Designing a nanobody against a RimI-like enzyme from Paraburkholderia

The target is a Paraburkholderia enzyme resembling RimI, the acetylase of ribosomal protein S18. The site combines helices, strands and loops, with a stretch of leucine, histidine and arginine that meets all three of the nanobody's binding loops (CDRs).

Target sequence, possibly one domain of the protein: MRRLQHSRVVKKRSRRDNRRQFLLALRTIIARRYLADMSAQLPDQRSGLTLRPAQPDDEAFLLELRKTTMTEHLARAGESTDDDAHRARLLHRYDAAQVVCIDGAPAGLLKAHRNDVEWFVVQLQIAPALQGRGIGEQALRTILRAAAAEALPVSLQVLKGNPAKRLYDRLGFEIVGEDQTQFHMRLAARAPAESEAERMSDKD

Starting nanobody: EVQLVESGGGLVQPGRSLTLSCAASGFTVSDTLVGWYRQAPGKQRELVAAIYLWKTLYADSVKGRFTISRDNAKNSIYLQMNSLRPEDTALYYCAAYLESDINRYWGQGTQVTVSS

Backbone model:
């Protein structure tokens, strides 16, 4: 049951009341997604990777993360790279943002959301000092497991020339479209019964 | 189809106020990052204000003078511009982010000219 009726007849109550209603709904949505992620975690993972919902006080870290990981790619694509542009892009779907943590310390951003027909990955960024260690793949696989459990496809867009595309190719994403600056990629839905059959076939 | 139609621009004297409107169709403003950008002659297009759910952003040059708001029932967003200055003269665009955090949908713009 969704809270599509957030805006239903908000009386002459203040904007603070609306903000509280939104924050409560946001926490519920994030908690449900986080619980689904935890049920799909890899069994032998030892990286200390966890995901937690982004909070308002994470904005400074996430803004700096975005500036250090995306500015060169955006500039190559002819997109704006000033601070306000980065702030607007961070604000976009912030309700779906999760901080990627390694041993409890913030290490990255995974921003993904779903509807009844697909999961969409908006952003995946890992701190430069921690890149090349499989953390981005590990974080993304939490979404892939959740999507597989729900028999939903996963869609994303990646800037042309961004080496992250190699990760998506390796994970089985296929190009289904493009615009001037980005490839549009999609991983087809997998039925939950396939996962059980694969588990049973591992009797070696 | 996604459409954004701005209105409310015009010629105003410095120190006066003006309200811009943007009617949106093809998506719901209540759950979308929407905002206003402006482009002065010879300059790059720059963010003026944006709103997403309960949070707003403002360029430093307009803080305290401009206010972004939306009307979910009319699927519209507004920019209240107070204490206008000649440097606010620009073509003002309504914009929305949908799936991507890179590509934006744009209106055609409405001209604001501040001169005495």
């Amino acid at each position: 049951m969704r809270r599509l009726q957030h805006s239903r007849v908000v009386k002459k109550r203040s904007r603070r009341d609306n903000r509280r209603q939104f924050l409560l709904a946001l926490r519920t949505i994030i908690a449900r997604r986080y619980l689904a992620d935890m049920s799909a975690q890899l069994p032998d993972q030892r990286s200390g990777l966890t995901l937690r919902p982004a909070q308002p006080d994470d904005e400074a870290f996430l803004l700096e993360l975005r500036k250090t990981t995306m500015t060169e790619h955006l500039a190559r694509a002819g997109e704006s790279t000033d601070d306000d542009a980065h702030r607007a892009r961070l604000l976009h779907r912030y309700d779906a943002a999760q901080v990627v943590c390694i041993d409890g310390a913030p290490a990255g951003l995974l921003k993904a959301h779903r509807n009844d027909v697909e999961w969409f990955v908006v952003q995946l960024q890992i701190a430069p000092a921690l890149q090349g260690r499989g953390i981005g793949e590990q974080a993304l696989r939490t979404i892939l497991r959740a999507a597989a459990a729900e028999a939903l496809p996963v869609s994303l867009q990646v800037l042309k020339g961004n080496p992250a595309k190699r990760l998506y190719d390796r994970l089985g994403f296929e190009i289904v479209g493009e615009d001037q600056t980005q490839f549009h990629m999609r991983l087809a839905a997998r039925a939950p019964a396939e996962s059980e059959a694969e588990r049973m076939s591992d009797k070696d | 189809e996604v459409q954004l139609v701005e209105s409310g621009g015009g010629l105003v004297q410095p120190g006066r106020s003006l309200t811009l409107s943007c009617a949106a169709s093809g998506f719901t403003v209540s759950d979308t990052l929407v905002g206003w950008y402006r482009q002065a002659p010879g300059k790059q297009r720059e963010l003026v204000a944006a709103i997403y759910l309960w949070k707003t952003l403002y360029a430093d040059s307009v803080k305290g003078r401009f206010t972004i708001s939306r009307d979910n029932a009319k699927n519209s967003i507004y920019l209240q511009m107070n204490s206008l200055r000649p440097e606010d003269t620009a073509l003002y665009y309504c914009a929305a982010y949908l799936e991507s955090d890179i590509n934006r949908y744009w209106g055609q713009g409405t001209q604001v000219t501040v001169s005495s």

Structures and effects on binding are all a prediction model's estimates, presumably sensible but never measured. Numbering runs sequentially along each chain, with no antibody scheme.

At the start, the binder's L33 in CDR1 rests on target L91 and H92. In CDR2, Y52 hydrogen-bonds to target R93 and D95. In CDR3, D101 forms a salt bridge with target R66 and lies against target R89, H92, V122 and Q123. Every swap is made in the binder, and each design is built from and compared with the incumbent, the best design so far.

Design 1. The swaps are Y to E at position 52, L to H at position 98 and E to V at position 99. Computed binding goes down sharply. In the incumbent, Y52 lies on target L91 as well as bonding to R93 and D95, while in CDR3 the L98 backbone bonds to target H92 and E99 touches target F120. The variant cannot be placed reliably. A glutamate near the acidic D95 is plausibly a poor substitute for tyrosine, but no single swap can be blamed.

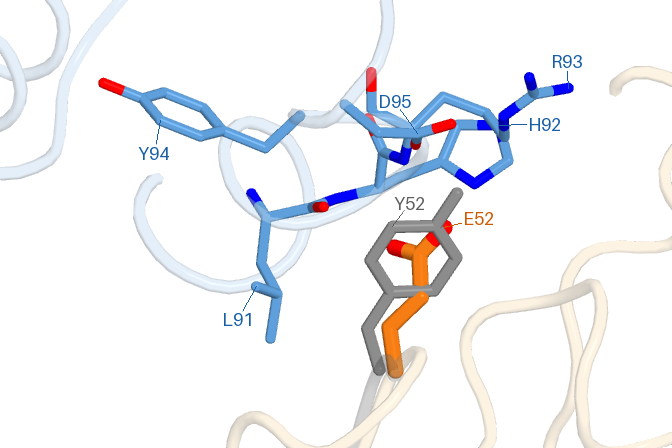
Y to E at position 52, overlaid on the earlier pose, with the old side chain gray, the new one orange and target L91 through D95 blue. Dashes in these pictures mark polar contacts in a single prediction; the text goes by what most predictions agree on, which may be fewer bonds.

Design 2. Swapping S to D at position 100, in CDR3, is predicted to impair binding greatly. The serine hydrogen-bonds to target Q157 and Q182, and with aspartate no dependable complex emerges. The new charge falls between the binder's own E99 and D101, so three consecutive acids may disturb the loop in this sequence.

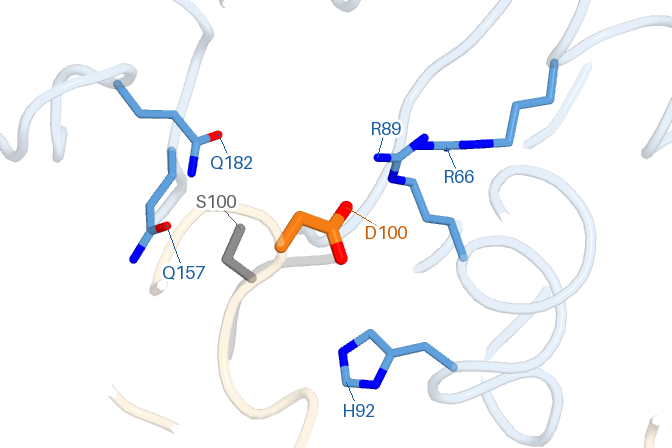
S to D at position 100, overlaid on the earlier pose near target H92, Q157 and Q182.

Design 3. With E to R at position 99, predicted affinity increases. Arginine keeps the contact with target F120 and adds a salt bridge to E118 and a backbone hydrogen bond to H92. Pairing with the target's glutamate apparently outweighs the cost of approaching its positive R186. This design becomes the incumbent.

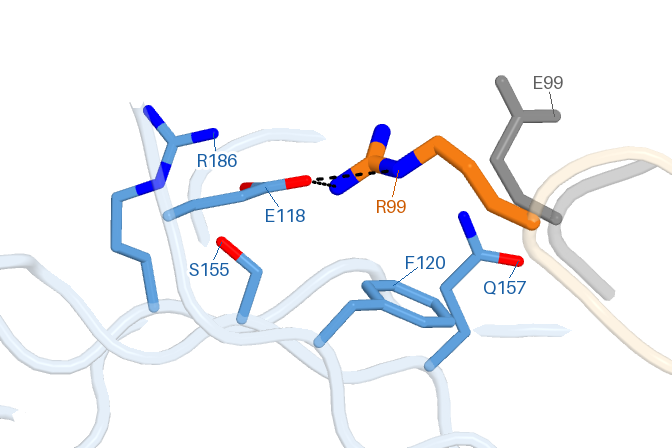
E to R at position 99, with target E118, F120 and R186.

Design 4. The swap is K to R at position 55, in CDR2, and the predicted effect is positive. Both side chains form a salt bridge with target E59 and lean on L91, so the contacts alone do not explain the gain. Arginine's broad, flat charged group may fit these partners better. R55 is carried forward with R99.

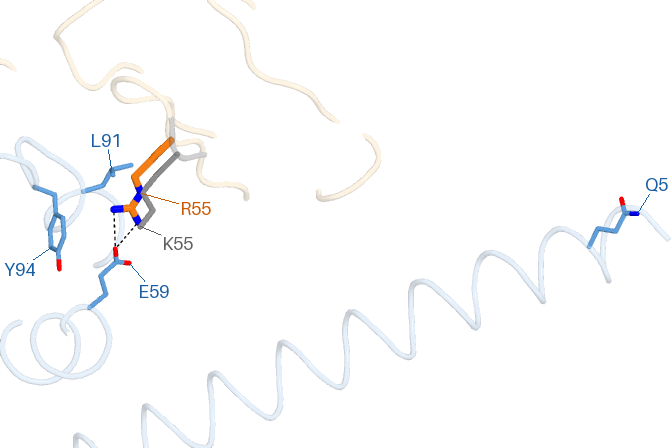
K to R at position 55, with target E59, L91 and Y94.

Design 5. Here L to A at position 33 comes with N to K at position 103. Predicted affinity decreases steeply. The incumbent's L33 covers target L91 and H92, and its N103, in CDR3, hydrogen-bonds to target D179. Either change could be responsible, and the variant gives no trustworthy structure to inspect.

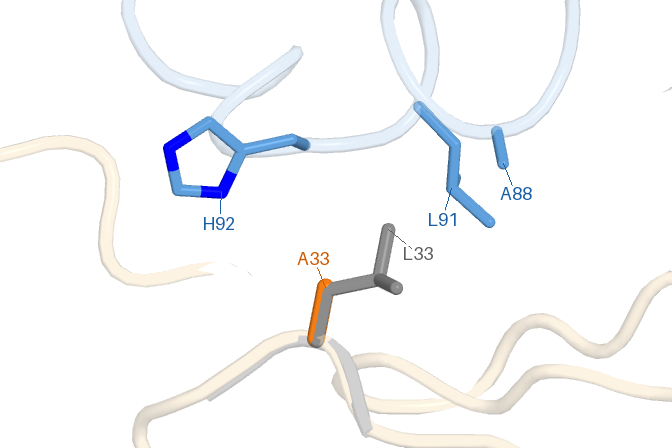
L to A at position 33, overlaid on the earlier pose near target A88, L91 and H92.

Design 6. This design combines Y to L at position 97, L to I at position 98 and S to D at position 100. Computed binding goes up. L97 keeps the tyrosine's contact with target H92 but loses R89, and I98 only grazes H92 where leucine made a backbone bond. D100 retains the hydrogen bond to target Q182, settles against F120 and Q157, and bonds to H92 through its backbone. Elsewhere, binder R99 loses its bond to target H92, and binder R104 its salt bridge to target E79. The same aspartate was strongly unfavorable in design 2. Having arginine beside it in place of glutamate may make the difference, though the other swaps could matter too. All three swaps enter the incumbent.

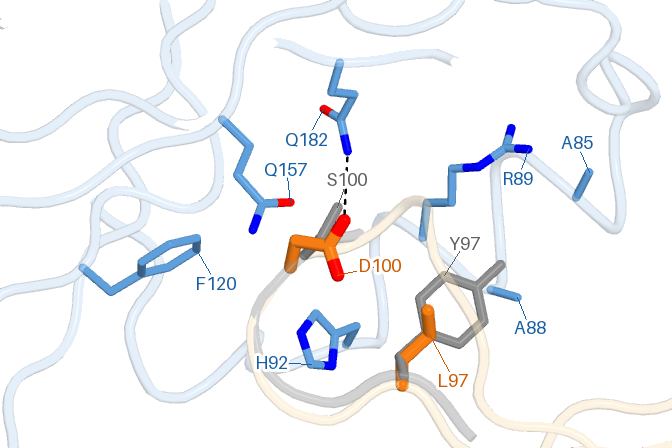
S to D at position 100 and Y to L at position 97, with target R89, H92, F120, Q157 and Q182.

Design 7. Changing R to N at position 104, in CDR3, is predicted to impair binding. Locally the swap looks attractive: it removes a positive charge near target R89 and makes backbone and side-chain hydrogen bonds to E79. However, the nanobody shifts. It gains contacts with target G78, S80 and A88, but binder L33 leaves target L91, and binder Y52 loses its bond to R93 and its packing against D95. These losses may outweigh the gains, and the incumbent stays.

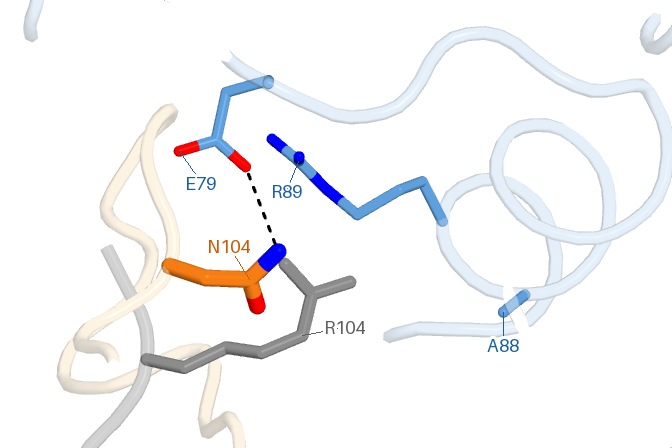
R to N at position 104, with target E79, A88 and R89.

Design 8. On its own, N to K at position 103 has a strongly negative predicted effect. The asparagine's hydrogen bond to target D179 disappears, the lysine finds no lasting partner, and the nanobody moves on the target. An opposite charge nearby does not guarantee a salt bridge, since the loop must also present the side chain suitably.

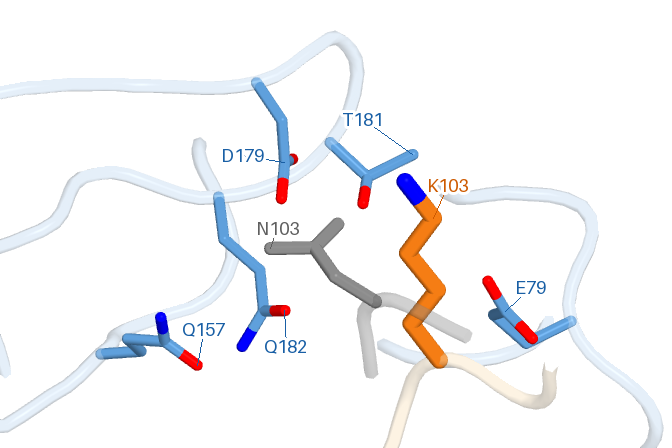
N to K at position 103, with target D179, T181 and Q182.

Design 9. The only swap is L to A at position 33, and computed binding goes down by a wide margin. No reliable arrangement of the complex is found. Alanine's methyl group is probably too short to replace leucine against target L91 and H92. On this incumbent, each swap from design 5 is therefore damaging alone.

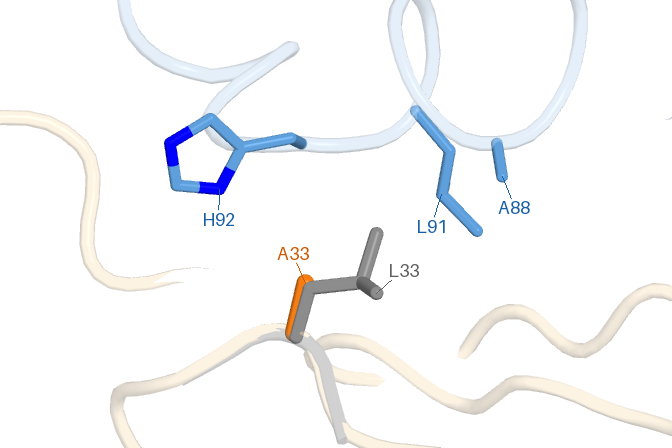
L to A at position 33, overlaid on the earlier pose beside target A88, L91 and H92.

Design 10. Pairing R to N at position 55 with R to N at position 99 is predicted to impair binding severely. The arginines form salt bridges with target E59 and E118 and lie against L91 and F120, respectively. Short, neutral asparagine offers neither their charge nor their reach. That is a likely cause, although the variant's placement is uncertain and the two swaps cannot be weighed separately.

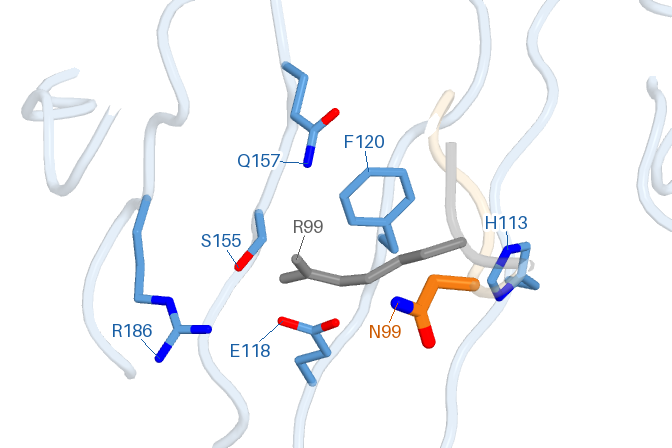
R to N at position 99, overlaid on the earlier pose near target E118, F120 and R186.

Design 11. When L to A at position 33 accompanies N to Q at position 103, predicted affinity decreases greatly. The incumbent's contacts with target L91, H92 and D179 are at stake, and no convincing complex forms. Glutamine keeps asparagine's amide on a longer arm, but since A33 alone causes a large drop, little can be learned about Q103.

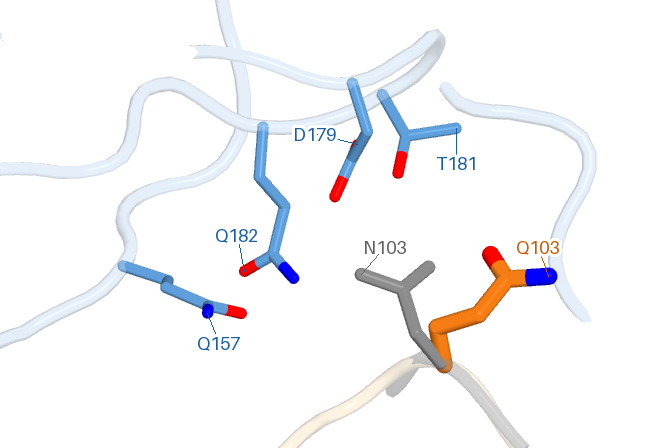
N to Q at position 103, overlaid on the earlier pose near target D179, T181 and Q182.

Design 12. The swaps are L to V at position 57, R to E at position 99 and D to S at position 100. The predicted effect is large and negative. In the incumbent, L57 of CDR2 rests on target R87 and A88, R99 pairs with target E118, and D100 bonds to target H92 and Q182. The new contacts cannot be read with confidence. Restoring the starting residues at 99 and 100 probably undoes earlier gains, and the shorter valine may add to the loss.

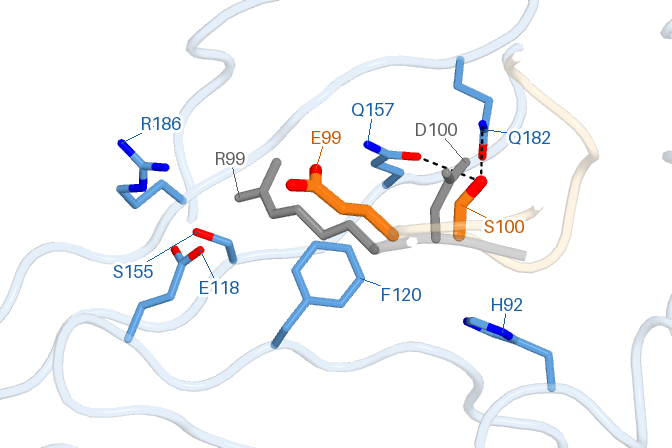
D to S at position 100 and R to E at position 99, with target H92, E118, F120 and Q182.

Design 13. With L to S at position 33, computed binding goes down sharply. Serine still touches target H92 but no longer reaches L91. New CDR3 contacts with target H92 and L74 do not compensate. Taken with the alanine result, this suggests that position 33 needs nonpolar bulk.

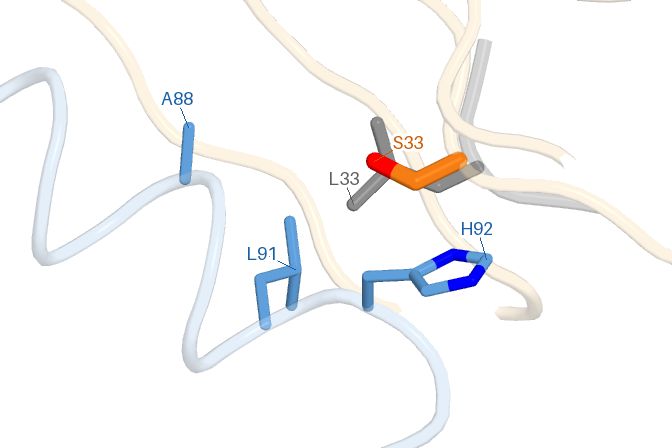
L to S at position 33, with target A88, L91 and H92.

Design 14. This design carries L to A at position 33, W to D at position 54 and N to K at position 103. Predicted affinity decreases steeply, and the nanobody has no well-defined placement. Binder L33 and N103 engage target L91, H92 and D179, and their swaps are each costly alone. W54, in CDR2, has no stable target contact, and any effect of replacing it is hidden by the others.

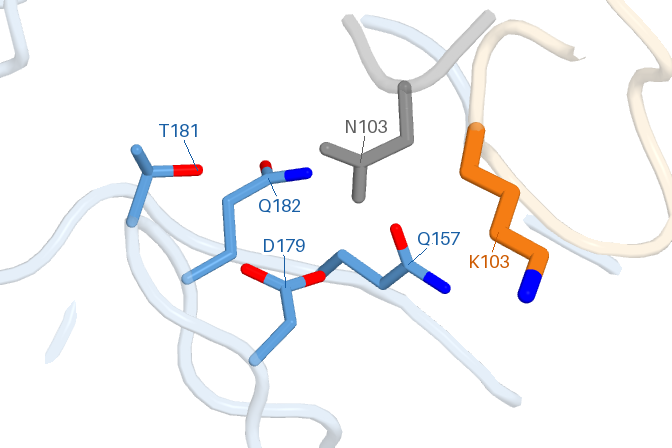
N to K at position 103, overlaid on the earlier pose near target Q157, D179 and T181.

Design 15. Swapping Y to R at position 58, in CDR2, leaves computed binding essentially unchanged. The tyrosine only brushes target D84, and arginine makes no persistent contact despite its complementary charge. The incumbent is retained.

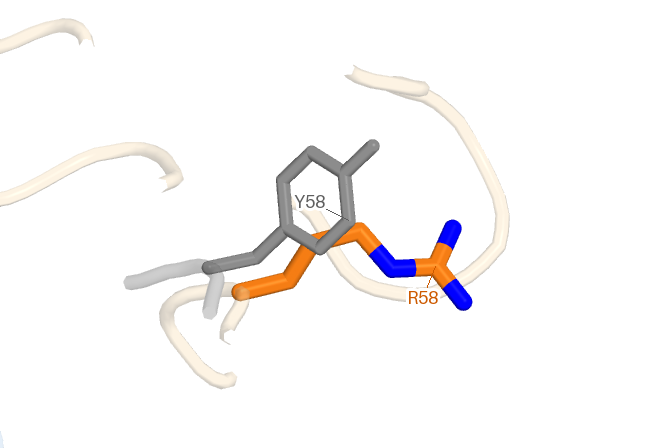
Y to R at position 58, with no target residue close enough to draw.

Design 16. For Y to D at position 58, the predicted effect is about neutral. Aspartate also gives up the faint contact with target D84 and finds no replacement. Because opposite charges give similar results, this position seems to lie outside the working interface. Y58 stays.

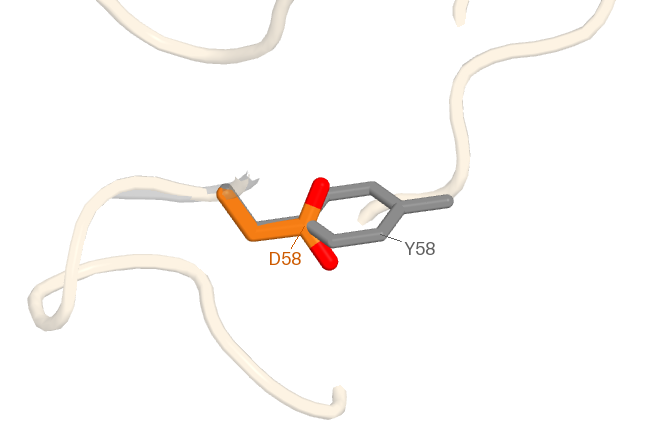
Y to D at position 58, with no target residue near enough to show.

Design 17. Together, N to K at position 103 and R to N at position 104 are predicted to improve binding. K103 now lies against target D179, forming a salt bridge where asparagine made a hydrogen bond. N104 bonds to target E79 through backbone and side chain, and the like charge near target R89 is gone. Binder L33 adds contact with target A88 and a backbone bond to H92, and framework Y37 meets target S80. Meanwhile, binder Y52 loses a hydrogen bond to target R93, L53 leaves target D95, and R99 is no longer close to target R186. Each swap alone was unfavorable on this same incumbent, in designs 7 and 8, so the gain belongs to the pair. One reading is that it moves a positive charge along the loop, away from R89 and toward D179, without changing the net charge. Both swaps are kept.

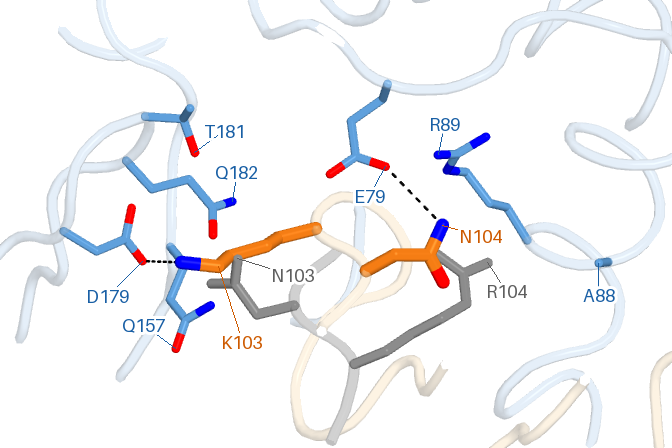
N to K at position 103 and R to N at position 104, with target E79, R89 and D179.

Design 17 is the best overall, with a confidently modelled interface and predicted binding far above that of the start. It carries R55, L97, I98, R99, D100, K103 and N104.

Final sequence: EVQLVESGGGLVQPGRSLTLSCAASGFTVSDTLVGWYRQAPGKQRELVAAIYLWRTLYADSVKGRFTISRDNAKNSIYLQMNSLRPEDTALYYCAALIRDDIKNYWGQGTQVTVSS

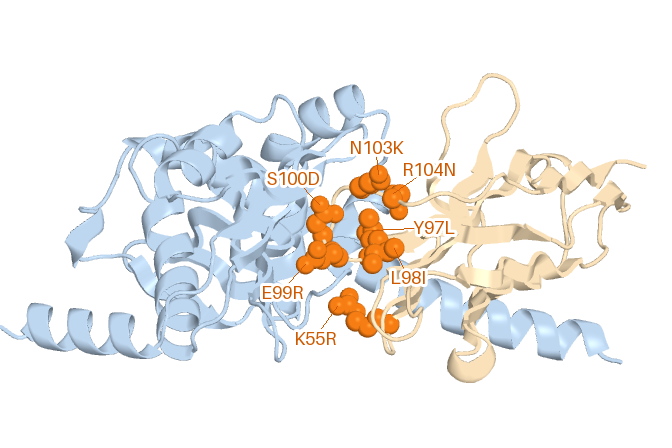
The whole final complex, with the target pale blue, the binder pale orange and side chains that differ from the start as orange spheres.

The predictions favor a binder that gathers around target L91 and H92. Binder position 33 calls for a bulky nonpolar side chain such as leucine. Next to it, the best design keeps an aromatic hydrogen-bond donor, Y52, which reaches target D95 and the R93 backbone. Binder leucines 47, 57 and 97 cover the target stretch from D84 to H92, and the backbone at binder positions 33, 98 and 100 bonds to H92.

Around this center, the predictions favor matched charges and polar partners: binder R55 with target E59, R99 with E118, and K103 with D179, provided N104 is also present to face E79. Binder D101, never varied, pairs with target R66 and K111. Aspartate at binder position 100 is favored in the company of L97, I98 and R99, while position 58 tolerates either charge.

The predictions argue against small residues at binder position 33, shortening and neutralizing 55 and 99 together, an all-acidic run from 99 to 101, and introducing either K103 or N104 without the other. In this CDR3, a side chain is best judged together with its neighbors.